# Minibinder mutants against a putative Flavobacterium frigoris sensor protein

A phenylalanine on a target helix, surrounded by the binder's hydrophobic side chains, marked this site on a putative two-component system sensor protein from Flavobacterium frigoris. All structures and binding changes here were computed, not measured.

Target sequence: MRYILYETDNKTVFLGKEINYIKNYIELQKLRLNNIENIFINIHGETRNKYMEPLLLISFIENAFKYGTDYKGVAYVKIKITITDAILDF

Starting 69-residue minibinder: LRGYFESFFERFEVDEDEDDEDSLSFTIYFEPGDNPEALLAAFNAAIPEAAKKRPPPRIELTIYLRLRA

Backbone model:
């Protein structure tokens, strides 16, 4: 269906789903690369009941790997994501 | 370089550590009301330019997400 992105009525996705997608992406990179001893990910904070724009956070991760990996498949990519609650006004 | 990034608000930082030879640190703050596509565009513009000056850099990416529950 060519309009899959159009069918996301809310224009946001559950944060836990985006985080899980990122974890899977990183595991796939570890399978493809030749030296992964310097790939680190640390995700801290509560994902419950939080939402964000789809495919946004993964785009940052993809570019970090694109520029943190050489032609020989040696990568140094350290990712830290910290999730906090926004303070509501009144 | 600095002038270019000042137009993206102060939600995006690039840090070249003192003695960490080829480490590039990017710090990104997402808060309610921000334009996340603008922050992504800033990152996409910055990372290739910063990476040009070194052999394959060590990328450190820190993202702070402040979201409504």
């Amino acid at each position: 269906m060519r309009y899959i992105l159009y069918e996301t009525d809310n224009k946001t996705v559950f944060l836990g789903k985006e985080i899980n997608y990122i974890k899977n992406y990183i595991e796939l990179q570890k399978l493809r690369l030749n030296n992964i001893e310097n790939i680190f990910i640390n995700i801290h904070g509560e994902t419950r009941n939080k939402y964000m724009e789809p495919l946004l956070l993964i785009s940052f991760i993809e570019n970090a790997f694109k520029y943190g990996t050489d032609y020989k498949g040696v990568a140094y990519v350290k990712i830290k994501i910290t999730i906090t609650d926004a303070i509501l006004d009144f | 370089l600095r002038g270019y990034f000042e137009s993206f608000f102060e939600r995006f930082e690039v840090d070249e550590d003192e003695d960490d030879e080829d480490s590039l640190s990017f710090t990104i703050y997402f808060e309610p009301g921000d334009n996340p596509e603008a922050l992504l565009a800033a990152f996409n513009a910055a990372i290739p330019e910063a990476a040009k000056k070194r052999p394959p850099p060590r990328i450190e990416l820190t993202i702070y997400l402040r979201l409504r529950a």

That phenylalanine was target F60. The binder's helix lay alongside it, while the binder's third strand paired with the target backbone from Y76 to A86. Below, residues belong to the binder unless labelled as the target's, and the parent sequence means the best design at the time.

## 1. I28V/I63L/A69N

I28 and I63 touched target F60, I63 also met target L57, and A69 made little contact. With I28V/I63L/A69N, recognition of the target was predicted to improve, and this mutant became the parent sequence. V28 kept its contact, L63 exchanged target L57 for I81, and N69 hydrogen-bonded to target K50. Either the repacking or the new bond may have helped.

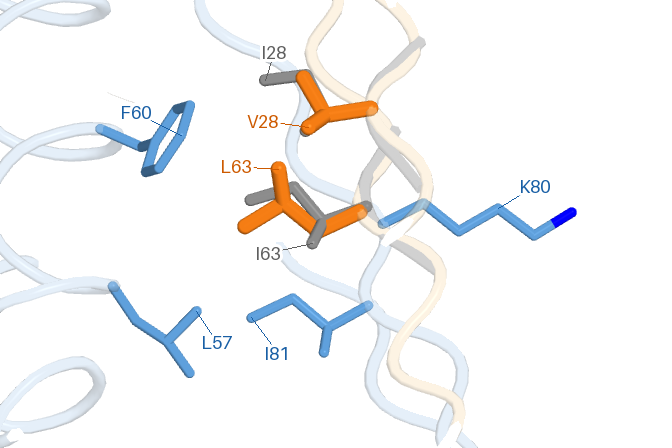
I63L and I28V (old side chains gray, new ones orange) near target L57, F60 and I81 (blue). These views use one predicted model apiece and draw its polar contacts as dashes; a bond that most other predictions lack is treated as absent in the text.

## 2. L40R/F43H

In the helix, L40 rested on target L56, S59 and F60, and F43 on target F60 and N63. The short version for L40R/F43H was worse predicted binding. H43 preserved its contacts, but R40 kept only target S59, adding a hydrogen bond that perhaps failed to repay the lost hydrophobic cover.

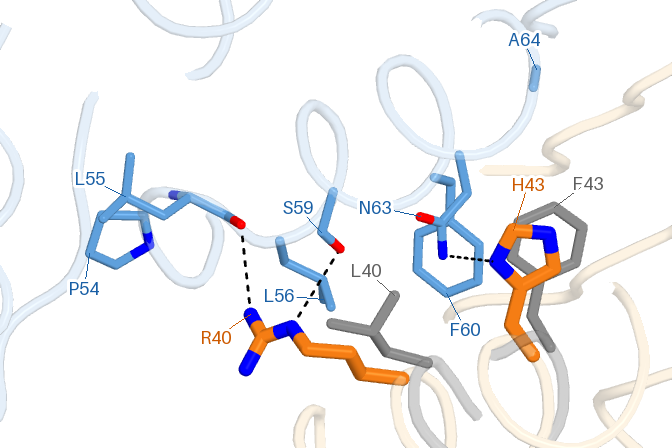
L40R and F43H with target L56, S59, F60 and N63.

## 3. P36G/A51Q/R58N

P36 touched target L56, A51 grazed target Y67, and R58 lay against target Y76. The binder bearing P36G/A51Q/R58N performed like the parent sequence in the predictions and was not kept. Q51 packed against target Y67 and hydrogen-bonded to its backbone, G36 nearly lost contact, and N58 retained its partner. Gains and losses may have cancelled.

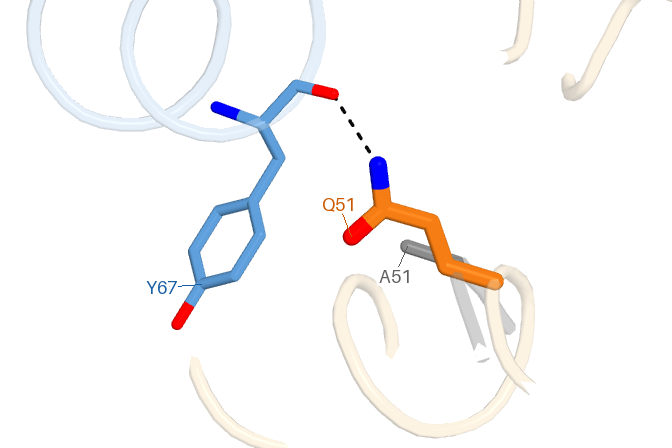
A51Q beside target Y67.

## 4. E60A/L61W/L65N/L67I

Along the third strand, E60, L61 and L67 met target K78, F60 and K50, respectively, while L65 sat among target M52, L57, I81 and I83. The modelled interface after E60A/L61W/L65N/L67I was plausibly far less stable. The binder could not be placed reliably, so crowding by tryptophan or burial of polar asparagine remained guesses.

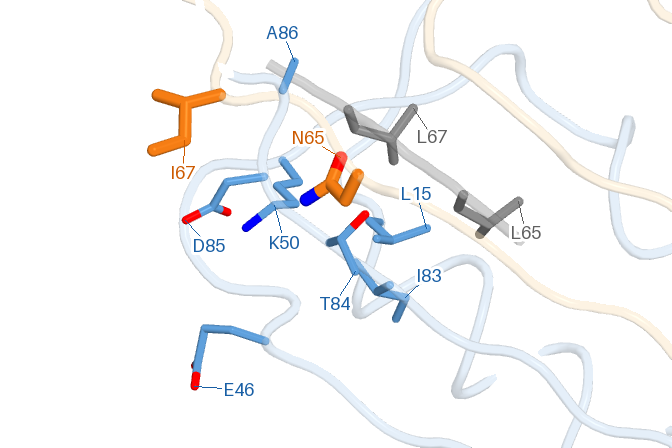
L65N and L67I, overlaid on the parent sequence's pose, near target L15, K50 and I83.

## 5. L40D/F43M/E60R/R68Y

L40 and F43 covered target F60, E60 touched target K78, and R68 brushed target A86. With L40D/F43M/E60R/R68Y, recognition was expected to continue about unaltered, and the parent sequence stayed. D40 left target F60, but M43 remained there, joined by F12, F26 and I47. Y68 reached target A86 and L88, R60 made little contact, and N44 lost its hydrogen bond. Repacking may have offset the losses.

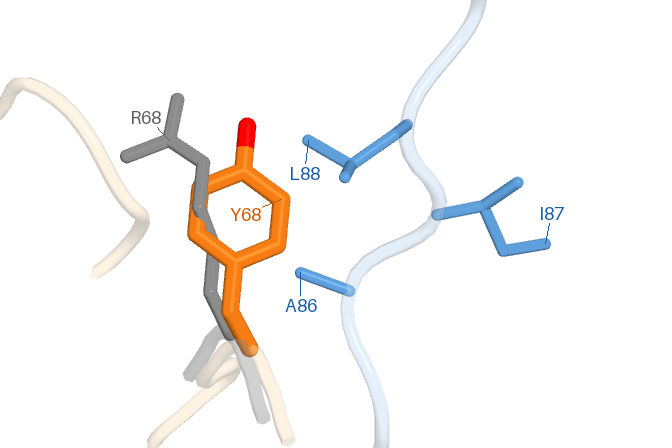
R68Y with target A86, I87 and L88.

## 6. F43Y/I47F/I59Y/L67M

F43 contacted target F60 and N63, I47 target Y67, I59 target A64 and G68, and L67 target K50. In short, F43Y/I47F/I59Y/L67M gave far worse predicted binding. Y43 and F47 kept their partners, Y59 shifted from target G68 to Y67, and M67 gained target M52 as F30 and L65 lost it. The larger aromatics possibly fitted poorly against the target helix.

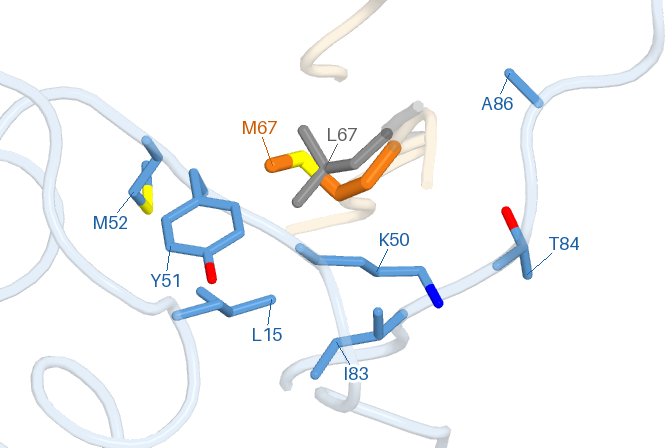
L67M near target K50, M52 and A86.

## 7. P32R/L39A/R58W/E60R

P32, R58 and E60 touched target A86, Y76 and K78, respectively, and L39 skimmed target F60. The binder bearing P32R/L39A/R58W/E60R was predicted to fall far below the parent sequence. W58 spread across target N38, F40, Y76 and K78, but R32 had no lasting contact and R60 approached positively charged target K78. Repulsion may have contributed, although mutant 5 had tolerated E60R.

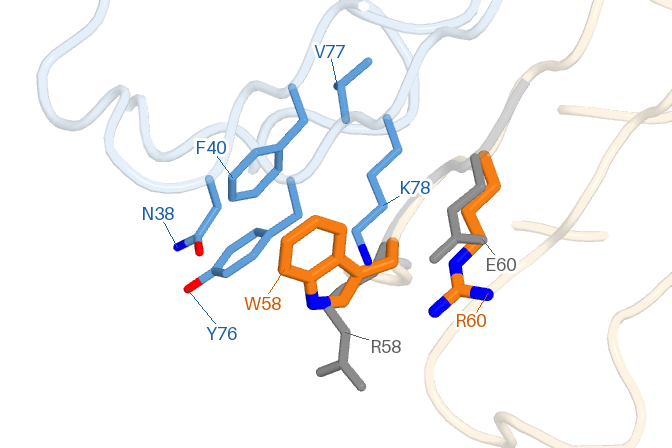
R58W and E60R with target N38, F40, Y76 and K78.

## 8. R58L/L65S

R58 leaned on target Y76, and L65 filled the pocket of target M52, L57, I81 and I83. After R58L/L65S, the computed interface was plausibly much less stable. L58 still met target Y76 and added V77, whereas S65 packed only against target I83 and lost its backbone bond to target T84. Small, polar serine probably left the hydrophobic pocket underfilled.

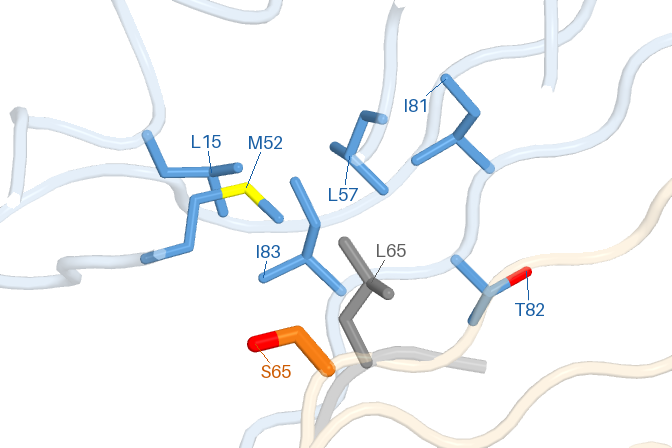
L65S among target M52, L57, I81 and I83.

## 9. R58F/I59G/L65T

R58 touched target Y76, I59 lay over target A64 and G68, and L65 occupied its pocket. With R58F/I59G/L65T, recognition was predicted to deteriorate sharply. No dependable bound arrangement emerged. Flexible glycine and short, polar threonine could each have removed a hydrophobic anchor from the strand.

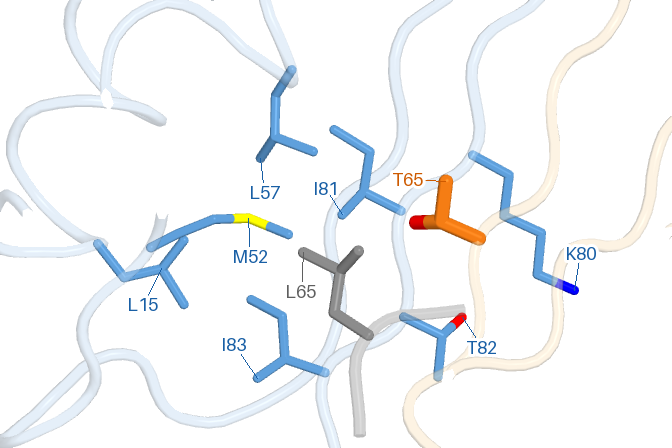
L65T, overlaid on the parent sequence's pose, near target M52, L57, I81 and I83.

## 10. P36W/L63Q/R66I/R68M

P36 met target L56, L63 met target F60 and I81, and R66 touched target A86, which R68 only grazed. The short version for P36W/L63Q/R66I/R68M was worse expected binding. W36 added target M52 and E53, and I66 and M68 touched target A86. Q63 traded its packing partners for target L57, and placing its amide in hydrophobic surroundings may have outweighed the gains.

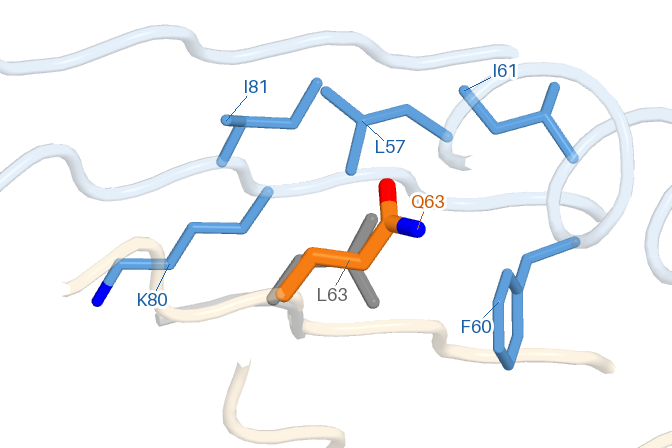
L63Q with target L57, F60 and I81.

## 11. S23L/E37R/P48A/R58K

S23 had no regular partner, E37 sat near like-charged target E53, and P48 and R58 touched target Y67 and Y76, respectively. The binder bearing S23L/E37R/P48A/R58K outperformed the parent sequence in the predictions and replaced it. R37 formed a salt bridge with target E53 and a hydrogen bond to the backbone of target P54. L23 reached target Y76, while A48 and K58 kept their contacts. Turning repulsion into attraction probably helped, though no mutant isolated that change.

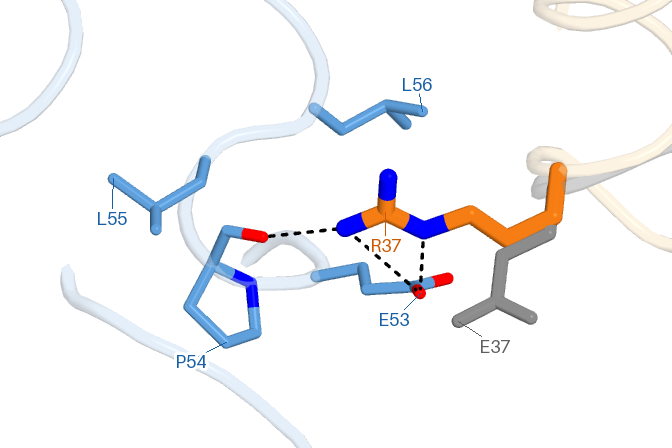
E37R near target E53, P54 and L56.

## 12. P36G/P56K

P36 rested on target L56, and P56, in a loop, on target D70. The modelled interface after P36G/P56K was plausibly more stable, and both mutations were carried forward. Each new residue only grazed its partner, so the contacts did not explain the gain.

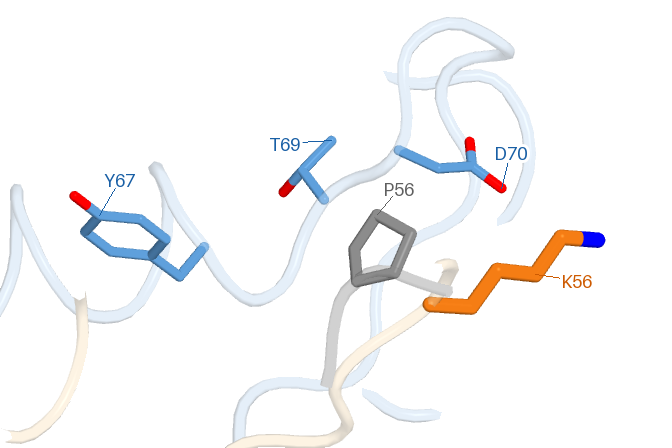
P56K with target Y67, T69 and D70.

## 13. K58L/L61Q

K58 touched target Y76, and L61 touched target F60. With K58L/L61Q, recognition was expected to deteriorate. Both contacts survived, as did the strand pairing, but L23 lost target Y76. That loss, or a polar amide against the ring of target F60, may have been responsible.

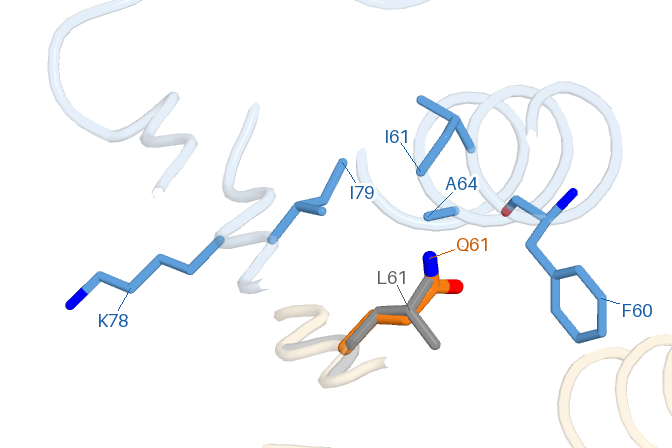
L61Q near target F60, I61 and A64.

## 14. F30I/N44Q

F30, on the second strand, met target M52 and F60, and N44 hydrogen-bonded to target N63. In short, F30I/N44Q left predicted binding about unchanged and was not adopted. I30 kept only target F60, while Q44 touched target N63 without the bond. The lost interactions seemed dispensable, or were offset by F43 regaining target N63.

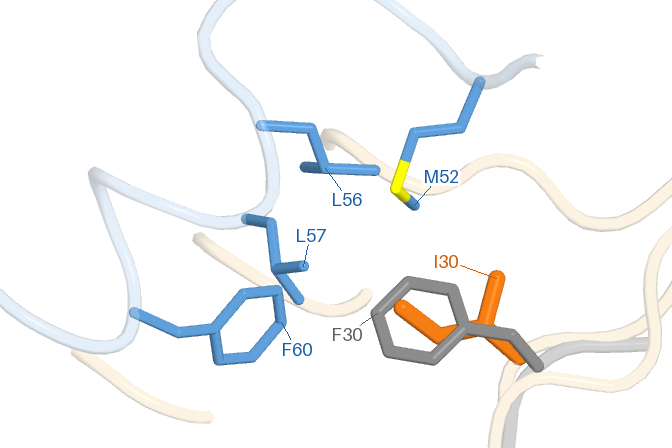
F30I with target M52, L56 and F60.

## 15. R37G/L61Y/L65Y/R66Y

R37 paired with target E53, L61 touched target F60, L65 filled its pocket, and R66 met target A86. The binder bearing R37G/L61Y/L65Y/R66Y was predicted to underperform the parent sequence by far. Y61 and Y65 made new hydrogen bonds to the target backbone, and Y66 moved to target T84 and L88. However, the salt bridge vanished, Y65 lost target L57 and I81, and L63 lost target F60. Bulky tyrosines may have spoiled the close fit.

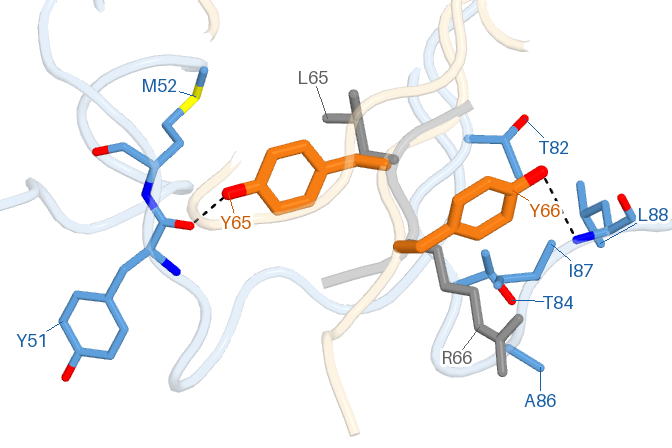
L65Y and R66Y near target Y51, M52, T84 and L88.

## 16. K58V/I59L/L63S/R68M

K58 met target Y76, I59 covered target A64, Y67 and G68, L63 touched target F60 and I81, and R68 made little contact. After K58V/I59L/L63S/R68M, the computed interface was plausibly far less stable. V58 and L59 kept their partners and M68 reached target A86, but S63 retained only backbone bonds. Lost packing there was a likely cause, although L23 and F30 also lost contacts.

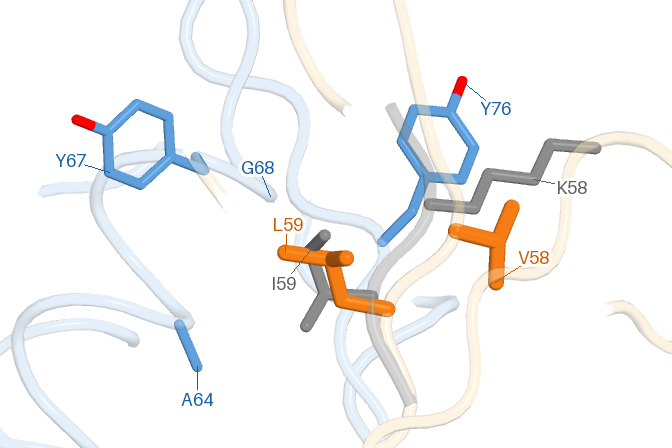
I59L and K58V with target A64, Y67, G68 and Y76.

## The final design and what the target favored

Mutant 12 was the best overall, with far better predicted binding than the start. It carried I28V/I63L/A69N, S23L/E37R/P48A/R58K and P36G/P56K.

Final sequence: LRGYFESFFERFEVDEDEDDEDLLSFTVYFEPGDNGRALLAAFNAAIAEAAKKRPKPKIELTLYLRLRN

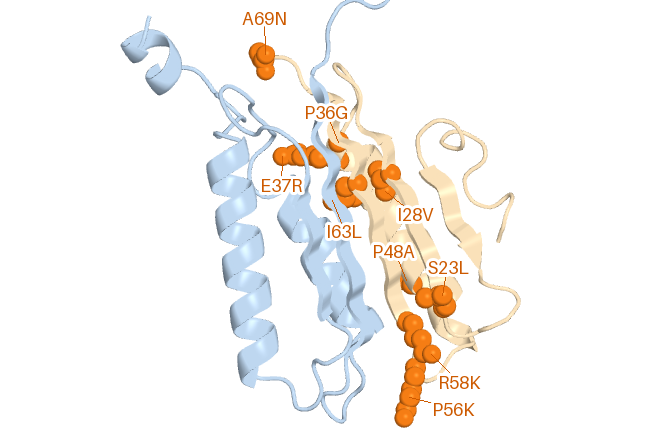
The final complex, with the target pale blue, the binder pale orange and side chains differing from the start as orange spheres.

Because mutations came in groups, preferences at single positions remained inferences. Above all, the predictions favored a paired strand with medium-sized aliphatic side chains: I59 over target A64 and G68, L61 and L63 against target F60, and L65 among target M52, L57, I81 and I83.

Around that strand, they favored hydrophobic cover for target F60, here from V28, F30, L40 and F43. Gains also accompanied a positive residue at 37 facing target E53, leucine at 23 by target Y76, and a hydrogen-bond acceptor at 69 for target K50.

The predictions argued against tiny, polar or bulky aromatic replacements at 59, 61, 63 and 65, and more tentatively against like charges near target E53 or K78. Extra contacts elsewhere did not rescue mutants that disturbed the strand's hydrophobic packing.